Q: The target is a dienelactone hydrolase domain-containing protein, with this sequence: MGSDISLTTPDNFKLGAYIAEPAGPPKGAVVVIQEIFGVNSHIREVTDGYAQAGYWAIAPKIFDRIEADIELGYTESDMGTGIELAFQKLDMQQTLADLQVAINEAGKHGKVGVVGYCFGGLLTWLSSCQLEGVAAASSYYGGGVAGQLDNTPKCPVIFHFGELDVHIPMSDVEAVKAAQPDSPVYVYAADHGFNCDHRESYNEAASKLALQRTLDHFASHLTA

The starting nanobody, numbered sequentially along its chain, is: QVKLEESGGGLVQAGGSLRLSCAASGSDVRLDLSGWFRQAPGKEREFVADIFFPSGRTYYADSVKGRFTIYRDNYKNTVYLQMNSLKPEDTAVYYCNAFSYSGMRLYWGQGTQVTVSS

A: All structures and binding effects here are computed predictions; none is measured.

Q: What does F99→K do in the binder's CDR3?

A: The contacts of F99 are unknown, because the starting design has no reliable placement on the target. The substitution is predicted to impair binding. The lysine version is also unplaced, so no contact explains the result, and the start remains the working design.

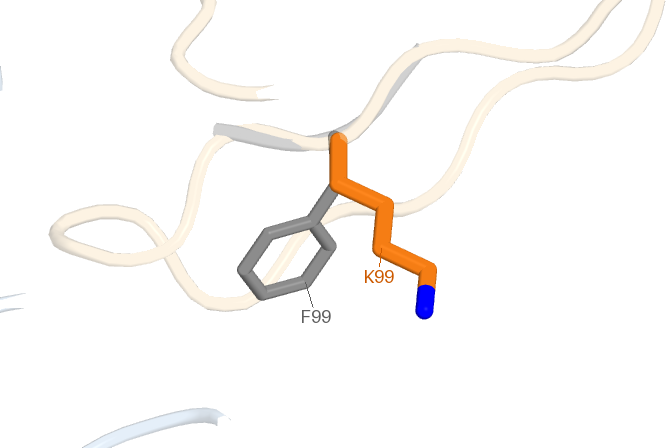
F99→K, with the old binder laid onto the new pose and no target residue near enough to draw; close-ups show old side chains in gray, new ones in orange and target residues in blue. Only one of the repeated predictions is pictured each time, with dashes for its possible hydrogen bonds; the description keeps to bonds found in a majority of the models.

Q: What about F99→Y with Y101→F, both in CDR3?

A: Neither original residue has known partners. Exchanging the two aromatics is predicted to impair binding and is not kept. The pose stays uncertain, and neither substitution can be singled out.

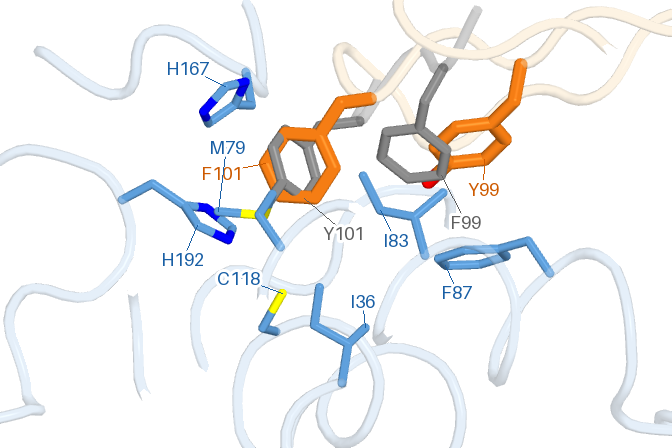
F99→Y and Y101→F, with target I36, M79, I83, F87, C118, H167 and H192.

Q: And F99→M with M104→Y, in the same loop?

A: Again, the old contacts are unknown. This pair too is predicted to impair binding, with no dependable pose to say why. The working design is unchanged.

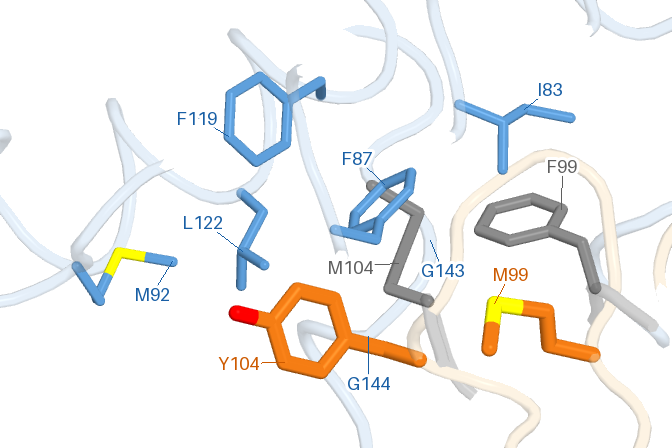
F99→M and M104→Y, with target residues including F87, F119 and L122.

Q: What happens with G103→R in CDR3?

A: The glycine has no side chain and no established contact. Arginine is predicted to improve binding greatly, giving a new working design. The binder now has a credible pose, in which R103 forms a salt bridge with D172 on a target helix. Pairing opposite charges probably helps fix the loop in place, and replacing glycine may also limit its flexibility.

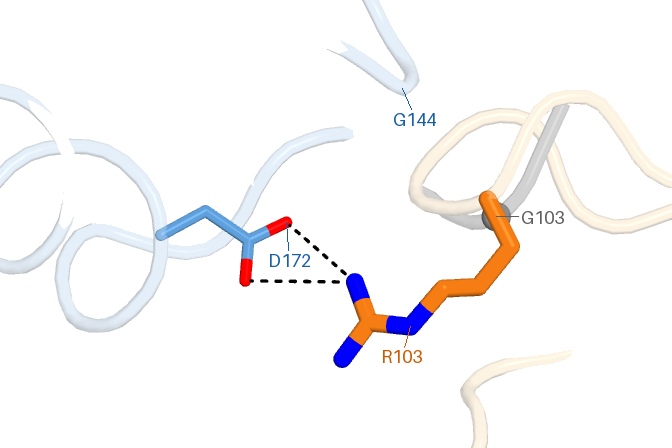
G103→R, with target G144 and D172.

Q: How does F52→L in CDR2 fare with L106→H in CDR3?

A: Binder F52 rests against target E76, M79 and H167, while binder L106 lies on target I83. The pair is predicted to impair binding severely and is dropped. The pose becomes unreliable again. A smaller side chain at 52 and a more polar one at 106 could each weaken the packing, but their effects cannot be separated.

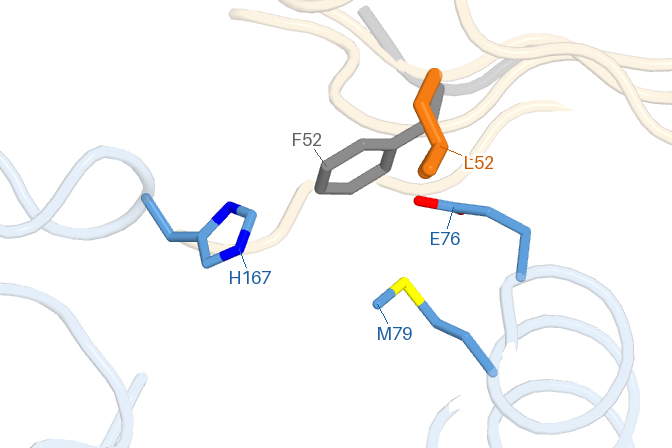
F52→L, with the variant laid onto the earlier design's pose beside target E76, M79 and H167.

Q: What does L33→R do in CDR1?

A: The leucine only grazes target I83. This substitution is predicted to impair binding sharply, so it is set aside. R33 makes a salt bridge with target E76 and leans on M79, but binder F52 loses M79 and binder Y101 loses target C118. In this setting, the arginine seems to gain its charge pair at the expense of neighboring aromatic packing.

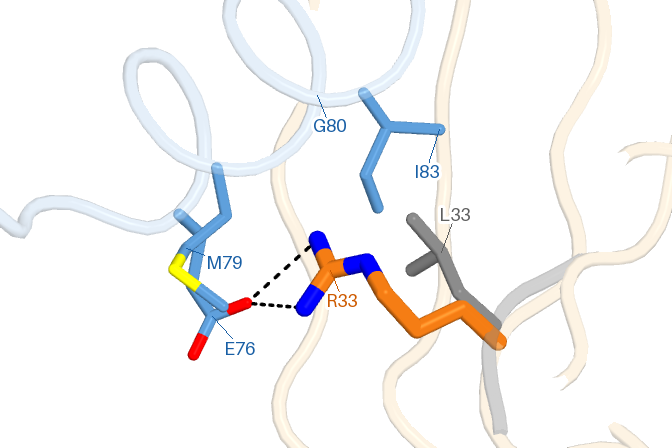
L33→R, with target E76, M79, G80 and I83.

Q: What about S102→D in CDR3?

A: The backbone of S102 hydrogen-bonds to that of G144, in a target loop. Aspartate is predicted to impair binding, and serine stays. The pose shifts and that bond disappears, leaving D102 just brushing target V166, H167 and I168. Binder L33 and F37 pick up contacts with target Q88, but binder D32 and F52 let go of H167. A negative charge may be unwelcome so near the acidic partner of R103.

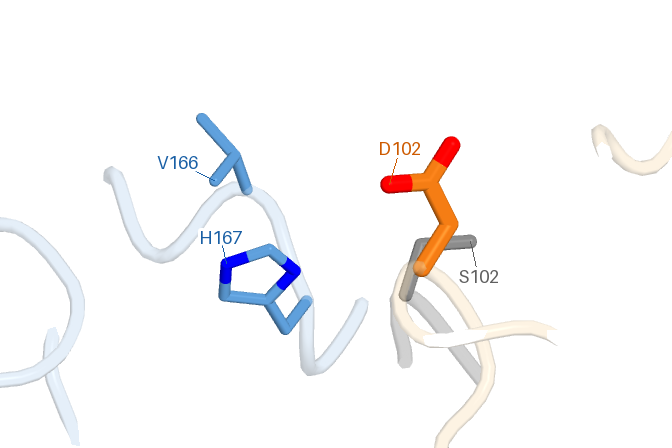
S102→D, with the old binder laid onto the new pose beside target V166 and H167.

Q: Suppose L33→R comes together with F52→W?

A: Binder L33 has its faint contact with target I83, and F52 covers target E76, M79 and H167. Together the substitutions are predicted to improve binding, and both enter the working design. W52 lies along the target's E76, M79 and I83, while R33 lightly touches G80 and I83 instead of pairing with E76. Binder S55 gains a hydrogen bond to E76.

Since R33 alone does badly, tryptophan makes the difference in its presence. The larger ring may hold the helix surface and keep the arginine out of it. Whether W52 needs R33 is untested.

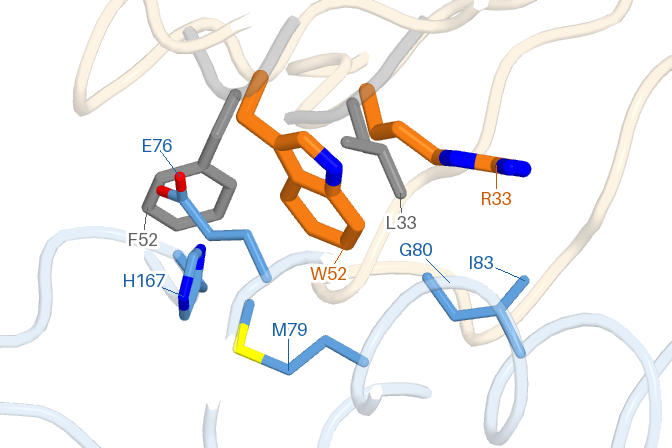
L33→R and F52→W, with target E76, M79, G80, I83 and H167.

Q: What comes of R30→I and D32→H in CDR1?

A: R30 hydrogen-bonds to the backbone of target V166 and lies against H167 and P169. D32 touches and hydrogen-bonds to target H167. The pair is predicted to impair binding heavily and is discarded. H32 keeps the aspartate's contacts, but I30 finds no lasting partner. Despite some gains elsewhere, binder M104 also loses target F119, and binder Y59 loses target S77. Losing the arginine's reach to the target loop is a plausible cause, though the histidine may contribute.

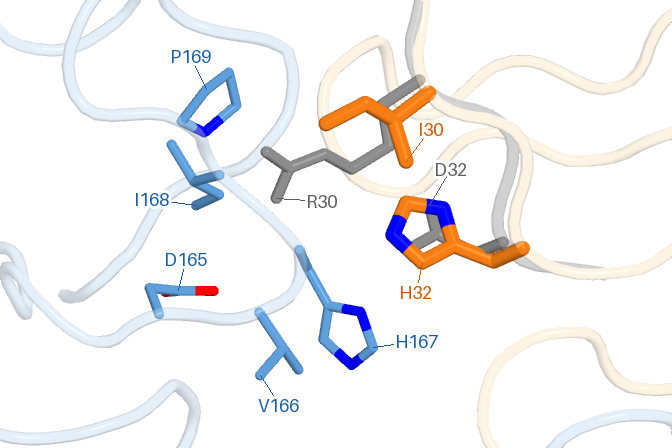
R30→I and D32→H, with target D165, V166, H167, I168 and P169.

Q: And Y101→F by itself?

A: The binder's tyrosine sits against target C118 and H167. Removing its hydroxyl is predicted to improve binding, so F101 joins the working design. The ring keeps both partners and adds target I36 and M79. These largely nonpolar surroundings probably suit a plain ring better than one whose hydroxyl needs a hydrogen-bond partner. The earlier design with this substitution also changed F99 and lacked a settled pose, so it did not isolate the effect.

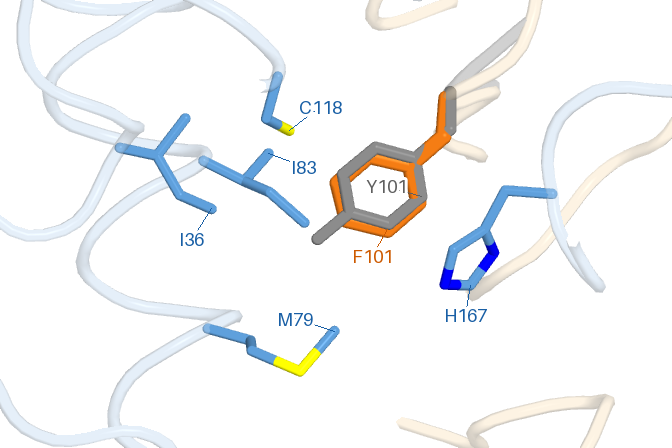
Y101→F, with target I36, M79, I83, C118 and H167.

Q: What do P54→R and R57→G do in CDR2?

A: P54 is scarcely in contact with target H167, whereas R57 lies against target E76 and forms a salt bridge with it. The combination is predicted to improve binding and becomes the working design. R54 settles against target V166, while G57 only skims E76. Binder R30 and D32 lose their packing against H167, and W52 loses a contact with target G80. The contacts alone explain the gain poorly. Removing proline and adding glycine may let the loop sit more comfortably, but neither can take the credit alone.

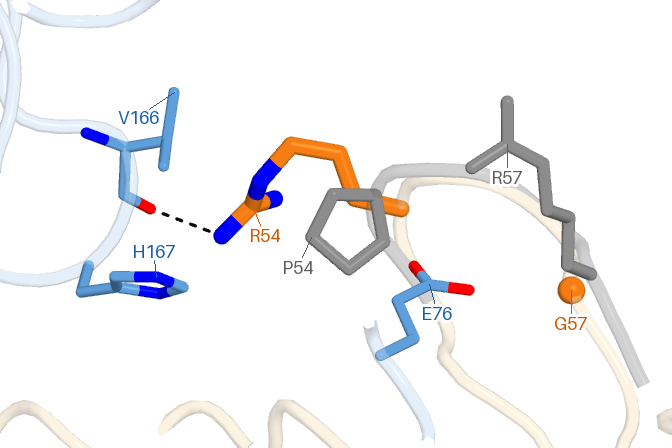
P54→R and R57→G, with target E76, V166 and H167.

Q: How about R54→W with S102→R?

A: R54 touches target V166, and S102 makes its backbone bond to target G144. Binding is predicted to stay about the same, so the working design stands. W54 hydrogen-bonds to target E76 and contacts M79 and H167. R102 keeps the backbone bond, touches target P169 and forms a salt bridge with D172. However, binder R103 loses its own bridge to D172, and M104 loses G144. The second arginine appears to take over an interaction rather than add one.

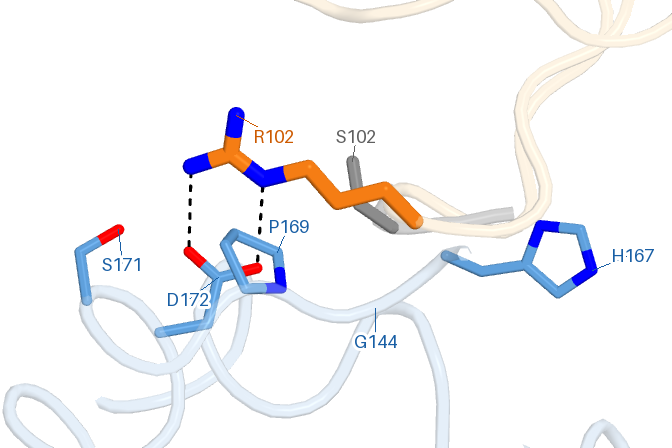
S102→R, with target G144, H167, P169, S171 and D172.

Q: What about S102→D paired with L106→I?

A: S102 has the same backbone bond, and L106 now rests on target F87 and Q88. These substitutions are predicted to impair binding, and neither is kept. I106 holds both contacts and adds target I83, while binder F101 trades target M79 for I36. D102 retains the backbone bond and touches target P169, but sits close to the likewise negative D172. Repulsion would fit both aspartate designs, although isoleucine's share is unknown.

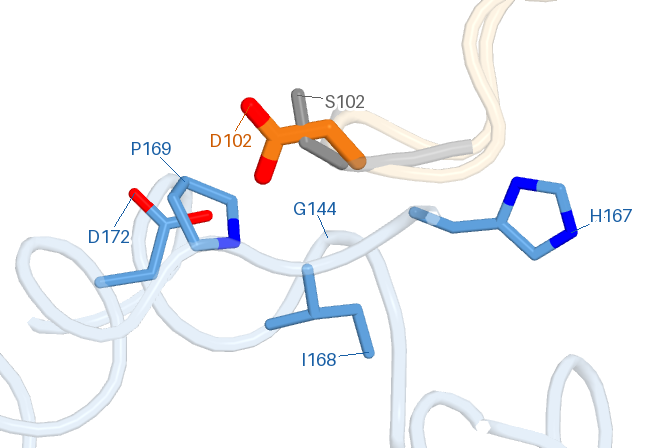
S102→D, with target G144, H167, I168, P169 and D172.

Q: And F99→T with F101→Y?

A: Binder F99 lies on target I83 and F87, and F101 on target M79 and H167. The pair is predicted to impair binding substantially and is not adopted. T99 keeps the same partners with a much smaller side chain, and Y101 spreads onto target I36, I83 and F87. Binder R54 gains a salt bridge with target D191, but binder R33 loses one with target E84. Binder F37 also loses E84, and M104 loses G144. Restoring the hydroxyl reverses an earlier gain, and threonine probably covers the hydrophobic patch less well, so both may contribute.

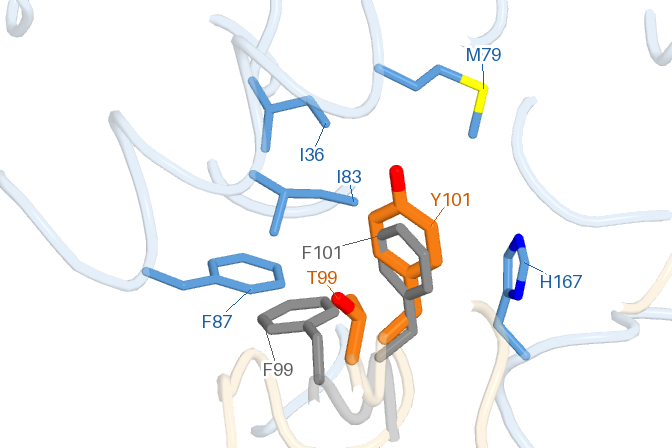
F99→T and F101→Y, with target I36, M79, I83, F87 and H167.

Q: Which design comes out best overall?

A: The one carrying L33→R, F52→W, P54→R, R57→G, Y101→F and G103→R. Together these are predicted to improve binding greatly over the start, with a confidently modelled interface.

Its sequence is: QVKLEESGGGLVQAGGSLRLSCAASGSDVRLDRSGWFRQAPGKEREFVADIWFRSGGTYYADSVKGRFTIYRDNYKNTVYLQMNSLKPEDTAVYYCNAFSFSRMRLYWGQGTQVTVSS

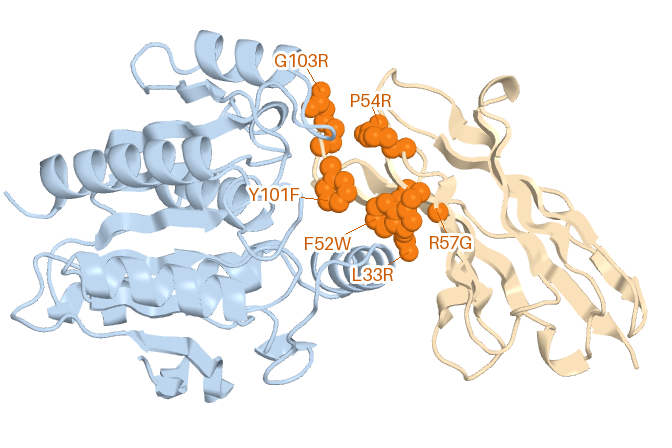
The whole complex, with the target in pale blue, the binder in pale orange and side chains that differ from the start as orange spheres.

Q: What does this target want from a binder?

A: The predictions favor hydrophobic cover for the target's M79, I83 and F87, supplied by binder W52, F99, F101 and L106. Binder M104 reaches toward target C118, F119 and L122, though it is never varied alone.

Polar contacts complete the site. The clearest is binder R103 with target D172, beside the backbone bond from binder S102 to target G144. Binder D32 hydrogen-bonds to target H167, binder S55 and Y59 do so to target E76, and binder R33 pairs with target E84. R54 and G57 are favored as a pair.

The predictions argue against an acid at binder position 102, a hydroxyl on the ring at 101, and R33 without W52. Every design replacing F99 or R30 also fares worse, although most include a second substitution. A new salt bridge appears to offer little when it displaces aromatic packing or takes another residue's partner.